# Building a nanobody interface on a PemK/MazF family toxin from *Clostridium perfringens*

The surface at stake is a mixed one. Neighboring strands supply lysines, an arginine and an exposed phenylalanine, while a helix end and the loop after it add a leucine, a glutamate and a threonine. It is therefore largely basic, with greasy spots between the charges. The target is a type II toxin-antitoxin system toxin of the PemK/MazF family, and the binder is a nanobody, which reaches its target mainly through three loops, CDR1 to CDR3. Every structure and every binding outcome described here is a computed prediction; nothing has been measured.

Target sequence: MARKIDTRFKRGDVLLIDLGQEVKGSEQKGKRPCVVISNNRGNGFSPVLTVLSITSQQKAAIPTHVEIEKSLENGLTYDKSLVLAEQVRTISKERVIRKFGTLSEDDMQKVDKAIMKSLFN

Starting binder sequence: QVQLAETGGGLVQPGGARTLSCAASESILSFNFMGWYRQAPGKPRELVAEIARSGVTNYGDSLKGRFTISRDNAANTVNLQMNNLAPEDTALYYCNALQVRPGGVVDYWGQGTQVTVSS

Here is the predicted structure of the unmutated complex.
Amino acid sequence: MARKIDTRFKRGDVLLIDLGQEVKGSEQKGKRPCVVISNNRGNGFSPVLTVLSITSQQKAAIPTHVEIEKSLENGLTYDKSLVLAEQVRTISKERVIRKFGTLSEDDMQKVDKAIMKSLFN
Amino acid sequence: QVQLAETGGGLVQPGGARTLSCAASESILSFNFMGWYRQAPGKPRELVAEIARSGVTNYGDSLKGRFTISRDNAANTVNLQMNNLAPEDTALYYCNALQVRPGGVVDYWGQGTQVTVSS
């Protein structure tokens, strides 16, 4: 019996995700936009996704915060938003509420660089 | 203050078609999602269809193929084309708009428009 590949979620997708209320400190909580950073092989077969939070709140300009502009393709409505590359979460696909859209390749390259700065030496 | 206005409801024969339209008091592109929900007497409100600002659509179970949501940016409306209507589609249909804000998710609702499919 062949397993069907889940094609709903791809790297770079912008999703509305319920991160829950059981968080501490500066961790992001509640329902908010997130971008998928897990690779597409994992996204097709795993019950979980790895995501970064996106916020419209102003934050300090540091290398792990990526500024992105709203577009029709990404589905965001604030002129400028921040992807928080230090706020990595693994979440169940069941936490996904809706799909906003997808980040551009250019924005994902910026996110990739910020992930490297956040998680590697 | 966001206001949503539904039009297009009424009585329809089984197998018939209807288009519902929702106009918003501000640009429809200011919302992350717009869509349609319905509520039949004695039943919970359920998703019919929604469309993201990006154009990504989502439909309630078993409604895709019969119902189509679309966005008309020039008219500033979100429309629901309903085909092959049956008595079980009888319900009050609500326009919904969803906005993600720093403090959380905000929903706006219209007053609803009744669609009645004669038995």
């Amino acid at each position: 019996m062949a397993r069907k590949i889940d094609t709903r979620f791809k790297r770079g997708d912008v999703l509305l995700i319920d991160l829950g209320q059981e968080v501490k400190g500066s961790e992001q909580k509640g329902k908010r936009p997130c971008v998928v950073i897990s690779n597409n092989r994992g996204n097709g077969f795993s019950p979980v996704l790895t995501v970064l939070s996106i916020t419209s709140q102003q934050k300090a300009a540091i290398p792990t915060h990526v500024e992105i502009e709203k577009s029709l393709e990404n589905g965001l409505t604030y002129d400028k938003s921040l992807v928080l590359a230090e706020q990595v979460r693994t979440i169940s696909k069941e936490r996904v509420i809706r799909k906003f859209g997808t980040l551009s390749e250019d924005d994902m390259q910026k996110v990739d660089k910020a992930i490297m700065k956040s998680l590697f030496n | 203050q966001v206001q949503l206005a539904e039009t297009g409801g009424g009585l329809v024969q089984p197998g018939g078609a209807r288009t519902l339209s929702c106009a918003a008091s501000e640009s429809i592109l200011s919302f992350n999602f717009m869509g349609w929900y319905r509520q039949a007497p004695g039943k919970p409100r359920e998703l019919v269809a929604e469309i993201a600002r990006s154009g990504v659509t989502n439909y309630g179970d078993s409604l895709k193929g019969r119902f189509t949501i679309s966005r008309d940016n020039a008219a500033n409306t979100v429309n629901l084309q309903m085909n092959n209507l049956a008595p079980e589609d009888t319900a009050l249909y609500y326009c919904n708009a969803l906005q993600v804000r720093p403090g959380g998710v905000v929903d706006y609702w219209g007053q609803g428009t009744q669609v009645t499919v004669s038995s």

Residues are numbered sequentially along each chain. On the target, the strand residues are L16, K31, P33 and R98 to G101, the helix end holds L72 and E73, and the loop runs from G75 to Y78. The starting binder is the first template. The model cannot place it on the target with any confidence, so its contacts are unknown.

## S54H

S54 sits in CDR2 of the binder. The mutation replaces a small polar side chain with a larger aromatic ring that can also hydrogen bond. What S54 touches in the template is unknown.

Predicted binding by the S54H mutant trails that of the template, which stays as it was. H54 has no reliable placement either, so the contacts cannot explain the result.

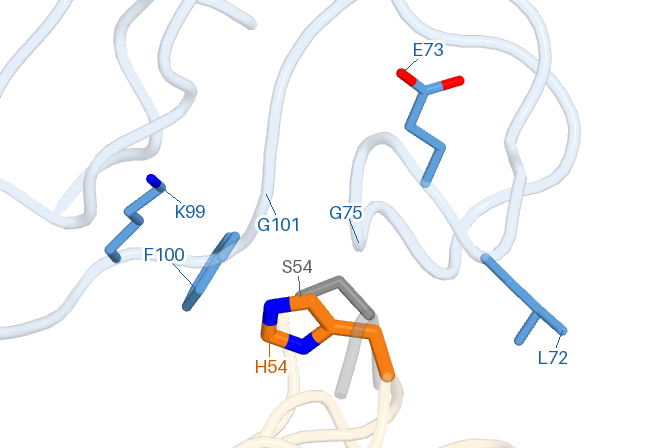
S54H on the binder, with the old side chain in gray, the new one in orange and target residues including L72, E73 and F100 in blue. These views use one predicted model apiece and draw its polar contacts as dashes; some don't hold up in repeat predictions, and the text doesn't count them.

## S54N / L98S

The next mutant pairs S54N in CDR2 with L98S in CDR3. The first enlarges a polar side chain; the second trades a greasy one for a small polar one. Neither original residue has a known contact.

Consider the S54N/L98S pair, which is predicted to worsen binding. The template is kept. With no dependable pose, the two mutations cannot be told apart, and no contact accounts for the drop.

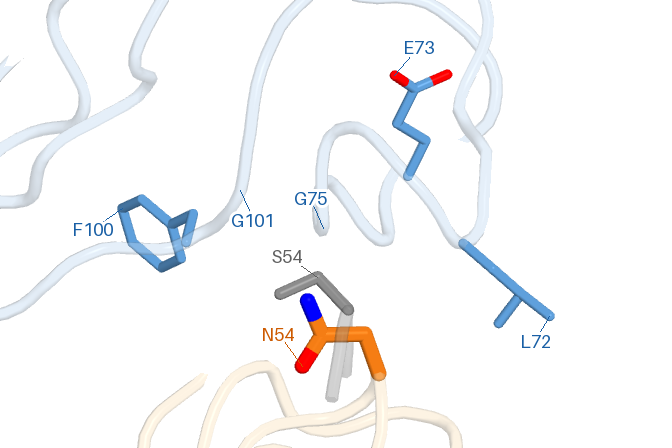
S54N on the binder, near L72, E73, G75 and F100 of the target.

## R53Q / S54F

Here two CDR2 neighbors change together. R53Q removes a positive charge but keeps a polar side chain, and S54F puts a large aromatic ring where serine was. The template still offers no contacts to compare.

With R53Q/S54F, the predicted affinity of the binder for the target falls, and the template remains. The new side chains are not confidently placed, so the cause stays open.

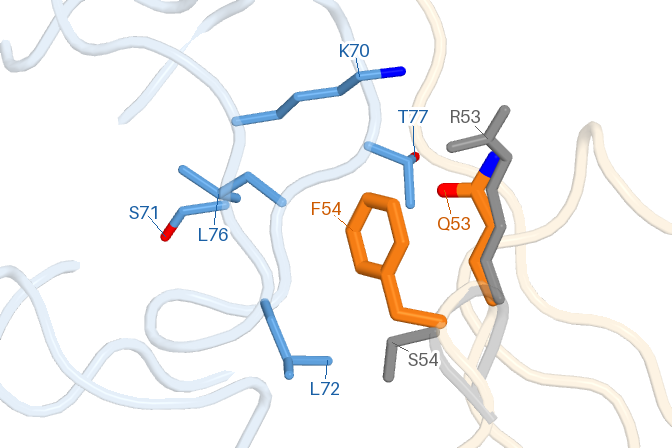
R53Q and S54F, with the old binder laid onto the new pose, near K70, S71, L72, L76 and T77 of the target.

## R53L / R101G

This mutant removes two positive charges from the binder. R53L places a greasy side chain in CDR2, and R101G leaves no side chain at all in CDR3. The contacts of both arginines are unknown.

The R53L/R101G mutant, scored against the target, shows a large predicted gain in affinity and becomes the new template. The model now settles on a pose: L53 packs against L72 and G75 of the target, and G101 lies lightly against S56 and Y78. Shedding positive charge on a basic surface probably helps, though the pair does not show which mutation matters more.

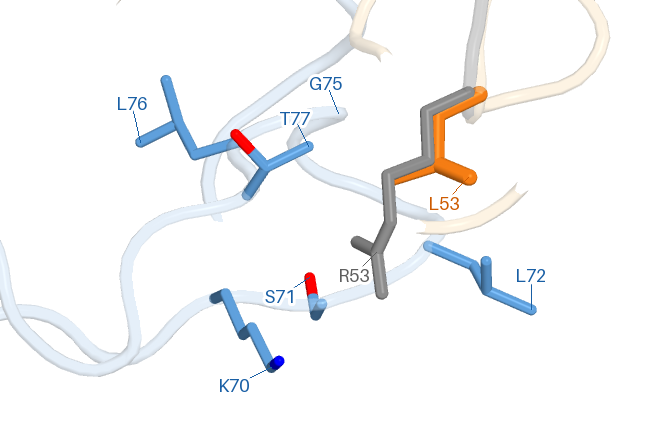
R53L on the binder, near K70, L72, G75 and L76 of the target.

## L53Q / L98E

In the new template, the binder's L53 rests on L72 and G75, and its L98 only grazes the target's R98. L53Q makes the first position polar, while L98E brings a negative charge close to that arginine.

Predicted binding by the L53Q/L98E mutant trails that of the template, which is retained. E98 does form a salt bridge with R98, and the backbone of P102 gains a hydrogen bond to R32. However, Q53 keeps only L72, and the binder's Y37 loses its hydrogen bond to R98. A likely reading is that the new charge pair does not repay these losses.

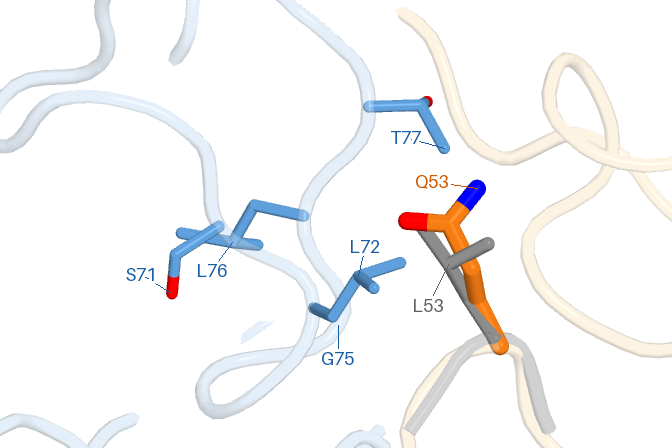
L53Q on the binder, near S71, L72, G75 and L76 of the target.

## V100Y / G101N

Both mutations fall in CDR3. V100 packs on P33 and F100 of the target, and G101 has slight contact with S56 and Y78. V100Y adds a large aromatic ring with a hydroxyl, and G101N adds a polar side chain.

Consider V100Y/G101N, which is predicted to leave binding about where it was, so the template does not change. Y100 keeps its packing, extends it to R32 and hydrogen bonds with that residue, while N101 hydrogen bonds with Y78. Elsewhere, the binder's N32 loses a hydrogen bond to T77. The new polar contacts may bring little net benefit because polar groups must give up water to form them.

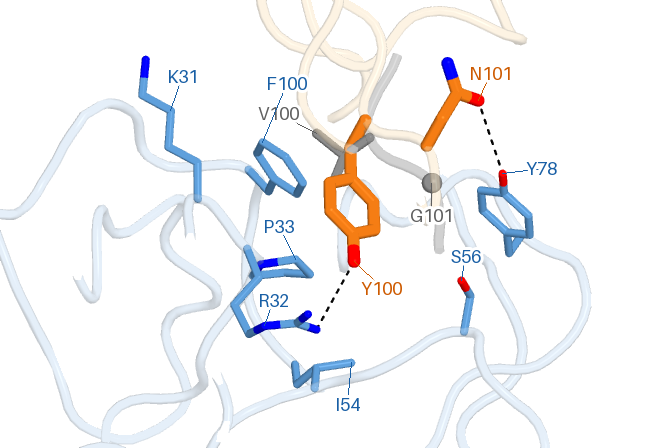
V100Y and G101N on the binder, near R32, P33, Y78 and F100 of the target.

## F31W / F33Y

These are two aromatic-for-aromatic swaps in CDR1. F31 makes only fleeting contact with T77, whereas F33 packs across R98, K99 and F100 of the target. F31W enlarges the ring, and F33Y adds a hydroxyl.

With F31W/F33Y, the predicted affinity for the target falls, and the template holds. W31 still meets T77 only lightly. Y33 preserves all the packing of F33 and adds a hydrogen bond to the backbone of K99. The N32 bond to T77 disappears, but it also did so in the neutral V100Y/G101N mutant, so the contacts give no clear reason for the decline.

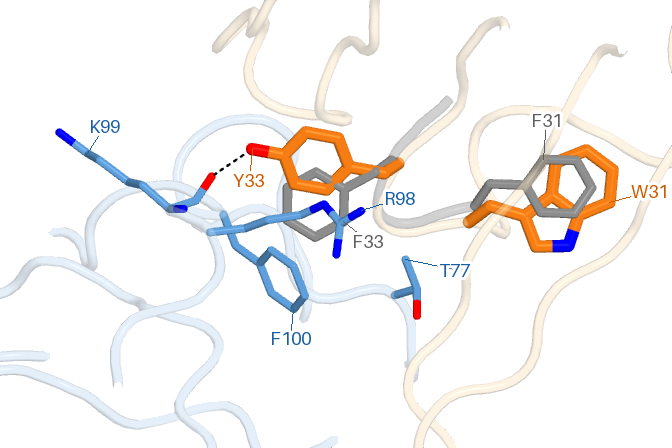
F31W and F33Y on the binder, near T77, R98, K99 and F100 of the target.

## N32L / L53N

This mutant exchanges polarity at two positions. In CDR1, the side chain of N32 hydrogen bonds to the backbone of G75 and to T77, and it also packs on F100. In CDR2, L53 packs on L72 and G75. N32L makes the first greasy, and L53N makes the second polar.

The N32L/L53N mutant, scored against the target, shows a large predicted loss in affinity, and the template stands. The confident pose vanishes as well. Leucine cannot replace the hydrogen bonds of asparagine, and asparagine is a poor match for L72, so either mutation could contribute.

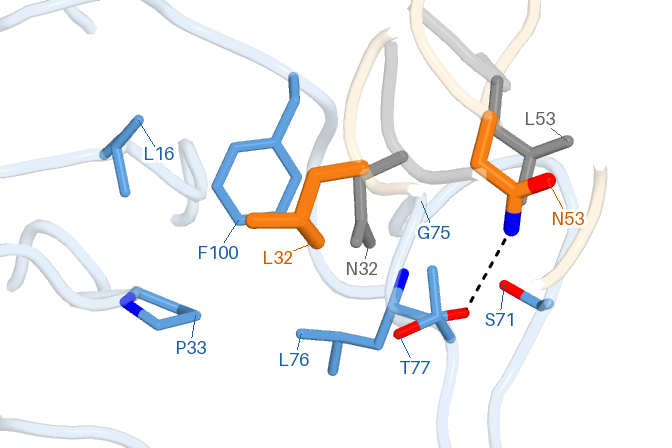
N32L and L53N on the binder, near G75, L76, T77 and F100 of the target.

## F33Y / E50M

F33 packs on R98, K99 and F100. E50, in CDR2, packs on R98 and forms a salt bridge with it. F33Y adds a hydroxyl, and E50M replaces a negative charge with a neutral, greasy side chain.

Predicted binding by the F33Y/E50M mutant trails that of the template by a wide margin, so nothing is carried forward. No dependable pose survives. Methionine cannot pair with the charge on R98, which makes the lost salt bridge a plausible cause, but the mutant does not isolate it.

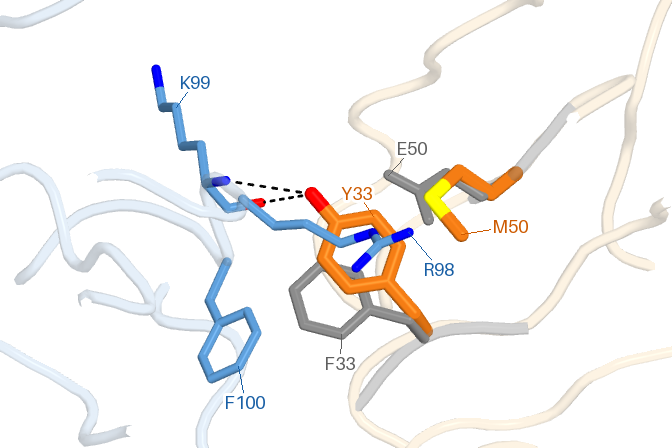
F33Y and E50M on the binder, near R98, K99 and F100 of the target.

## F33A

Now position 33 changes alone. The mutation cuts the large ring of F33, with its packing on R98, K99 and F100, down to a single methyl group.

Consider F33A, which is predicted to improve binding plainly; this mutant becomes the template. A33 packs only on R98, and N32 loses its bond to T77. In return, the backbone of S54 hydrogen bonds with the backbone of L72, S54 packs on E73, and the binder's L98 packs on L16. The smaller side chain may let the other loops sit closer to the target.

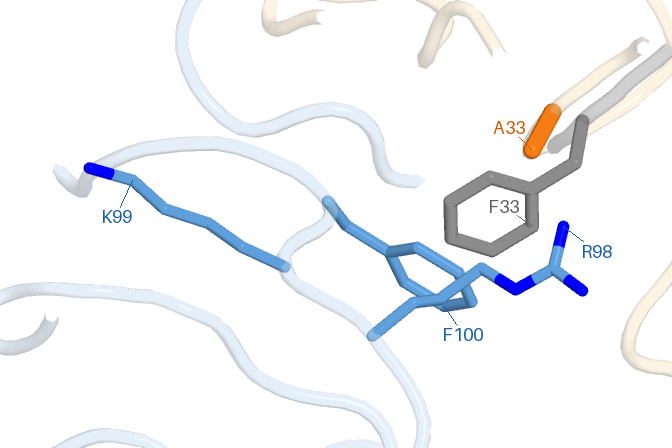
F33A on the binder, near R98, K99 and F100 of the target.

## L53R / V105L

L53 still packs on L72 and G75, and V105 in CDR3 packs on L16 and K31. L53R introduces a long, positively charged side chain, while V105L makes a small change in greasy bulk.

With L53R/V105L, the predicted affinity falls, and the template is unchanged. R53 keeps the packing on L72 and G75 and hydrogen bonds to the backbone of S71 and L76, but it lies close to K70, another positive charge. L105 packs just as V105 did. L29 gains contact with L72, while L98 loses L16. Repulsion from K70 is a likely contributor, though the mutations came together.

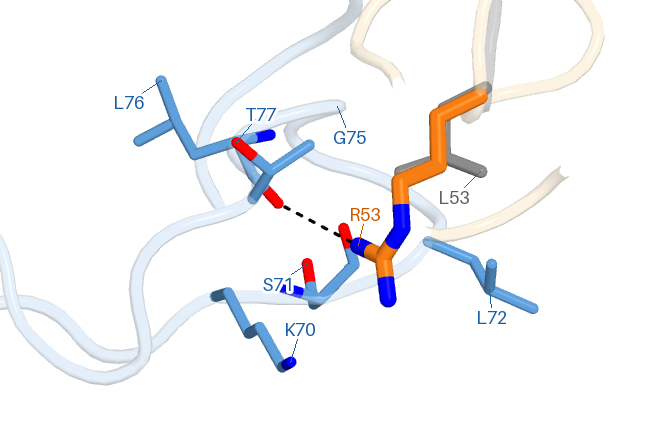
L53R on the binder, near K70, S71, L72 and L76 of the target.

## F31Q / N32F

Two CDR1 neighbors change. F31 barely reaches T77; N32 hydrogen bonds to the backbone of G75 and packs on F100. F31Q turns an aromatic side chain polar, and N32F does the reverse.

The F31Q/N32F mutant, scored against the target, shows a large predicted loss in affinity, leaving the template in place. The pose is no longer confident. Phenylalanine has no side-chain group to hydrogen bond with G75, which may explain part of the loss.

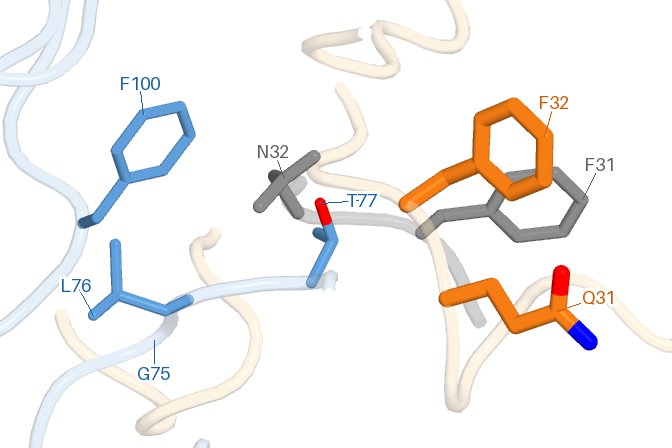
F31Q and N32F on the binder, near G75, L76, T77 and F100 of the target.

## S54T

S54 is now well placed. Its backbone hydrogen bonds with that of L72, its side chain hydrogen bonds to the backbone of F100, and it packs on E73. S54T keeps the hydroxyl and adds one methyl group.

Predicted binding by the S54T mutant falls far short of the template, which is kept. The confident pose is gone. Since threonine retains the hydroxyl, the likely problem is size: there may be no room for the extra methyl.

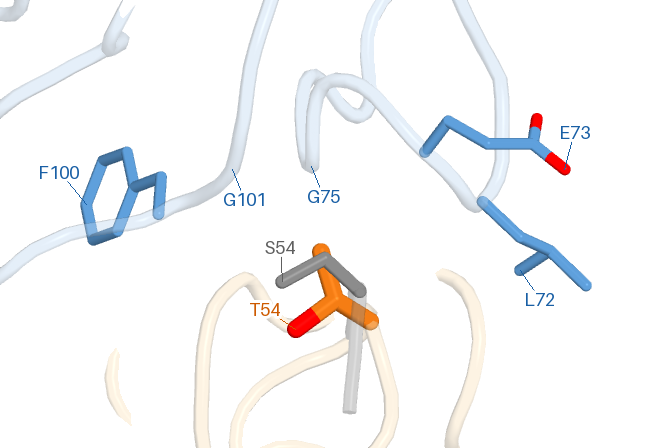
S54T on the binder, near L72, E73, G75 and F100 of the target.

## A33I / D107N

A33 packs on R98 alone, and D107, in CDR3, has no steady contact with the target. A33I restores greasy bulk without an aromatic ring, and D107N removes a negative charge.

Consider A33I/D107N, which is predicted to improve binding plainly, making this mutant the new template. I33 packs on both R98 and F100, while N107 still has no steady contact. The added greasy surface at position 33 is a reasonable explanation, but a share from D107N cannot be excluded.

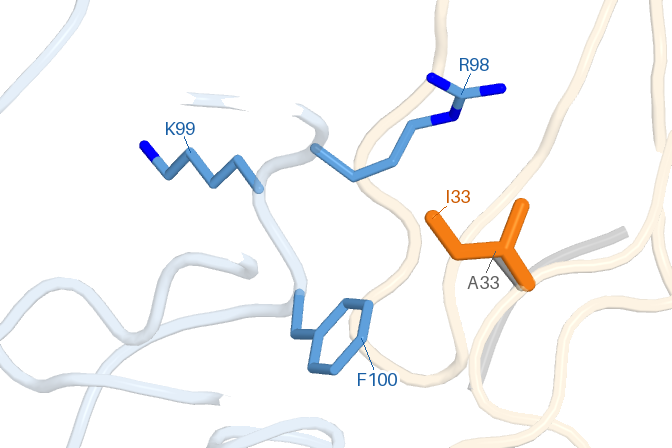
A33I on the binder, near R98, K99 and F100 of the target.

## L53V / V105F

L53 packs on L72 and G75, and V105 on L16 and K31. L53V shortens one greasy side chain, and V105F enlarges another into an aromatic ring.

With L53V/V105F, the predicted affinity falls sharply, and the template remains. V53 reaches G75 but not L72, and S54 loses both its backbone bond with L72 and its packing on E73. F105 touches the same residues as V105. Valine may simply be too short here, although the pair leaves some doubt.

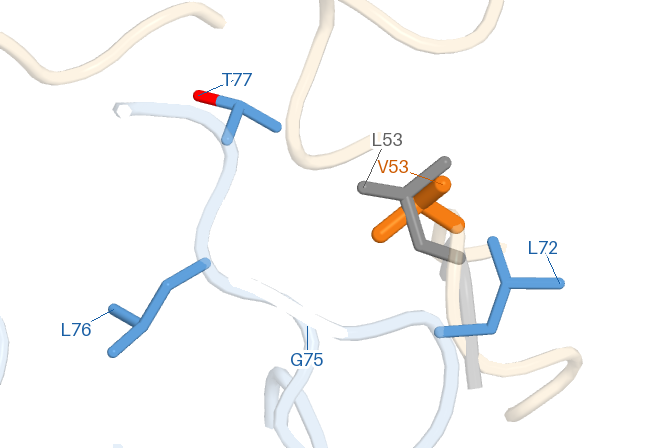
L53V on the binder, near L72, G75, L76 and T77 of the target.

## L53F

This time L53 changes alone, from a leucine packed on L72 and G75 to a larger aromatic ring.

The L53F mutant, scored against the target, shows a large predicted loss in affinity, so the template is retained. F53 packs on more of the target: S71, L72, G75, L76 and T77. Yet A52 loses F100, and S54 loses its bond with L72 and its packing on E73. The bulkier ring probably pushes its neighbors out of place.

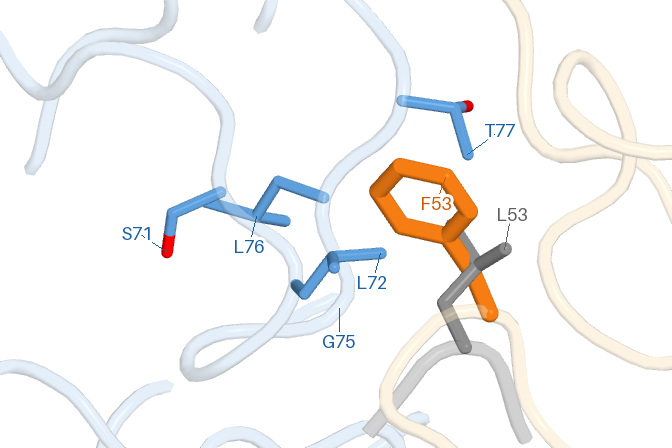
L53F on the binder, near S71, L72, G75, L76 and T77 of the target.

## L53R / S54T

The two CDR2 neighbors change together: L53, packed on L72 and G75, and S54, with its hydrogen bonds to L72 and F100 and its packing on E73. L53R adds positive charge, and S54T adds a methyl group.

Predicted binding by the L53R/S54T mutant trails that of the template by a wide margin, and the template stays. R53 keeps only G75, and T54 keeps only E73. L29 gains L72, but A52 loses F100 and V56 loses K99. The extra bulk at position 54 is a likely factor, since S54T was also harmful alone; the share due to arginine is unclear.

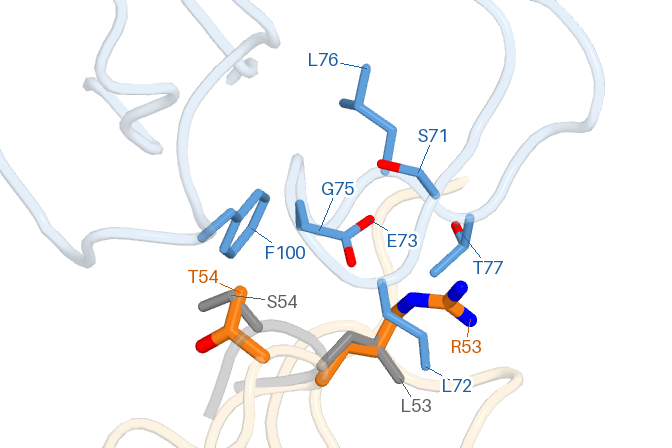
L53R and S54T on the binder, near L72, E73, G75 and F100 of the target.

## The final binder

The best design overall is the A33I/D107N mutant. Relative to the start it carries F33I, R53L, R101G and D107N, and its predicted binding is far stronger.

Final binder sequence: QVQLAETGGGLVQPGGARTLSCAASESILSFNIMGWYRQAPGKPRELVAEIALSGVTNYGDSLKGRFTISRDNAANTVNLQMNNLAPEDTALYYCNALQVGPGGVVNYWGQGTQVTVSS

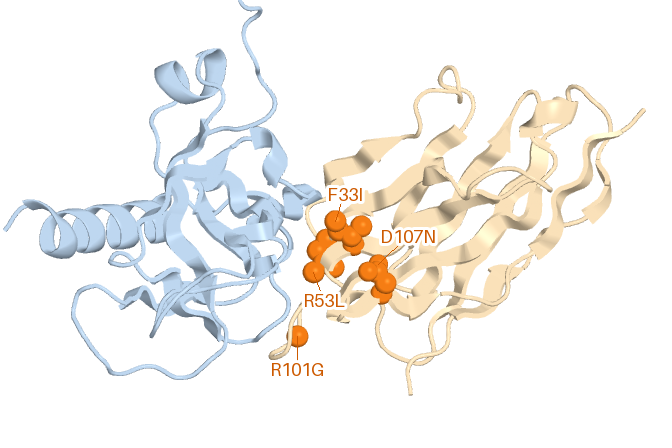
The whole final complex, with the target in pale blue, the binder in pale orange and the side chains that differ from the start as orange spheres.

## What this target wants from a binder

The predictions favor a CDR2 that fits closely against L72, E73, G75 and F100. Position 53 wants leucine: glutamine, asparagine, arginine, valine and phenylalanine all fare worse, though only phenylalanine was tried there alone in a settled pose. Position 54 wants a small serine, as even one added methyl is costly.

At position 33, a compact greasy side chain looks best. Alanine beats phenylalanine on its own, and isoleucine improves further, with D107N alongside. Position 32 appears to need asparagine for its bond to the backbone of G75, and E50 appears valuable for its salt bridge with R98; both lessons rest on paired mutations.

CDR3 supplies greasy support through L98, V100 and V105 against L16, K31, P33 and F100. Position 100 seems tolerant, since tyrosine there, paired with G101N, changes little.

What the predictions advise against is positive charge facing K70, extra bulk at positions 53 and 54, and polar contacts gained at the expense of close packing.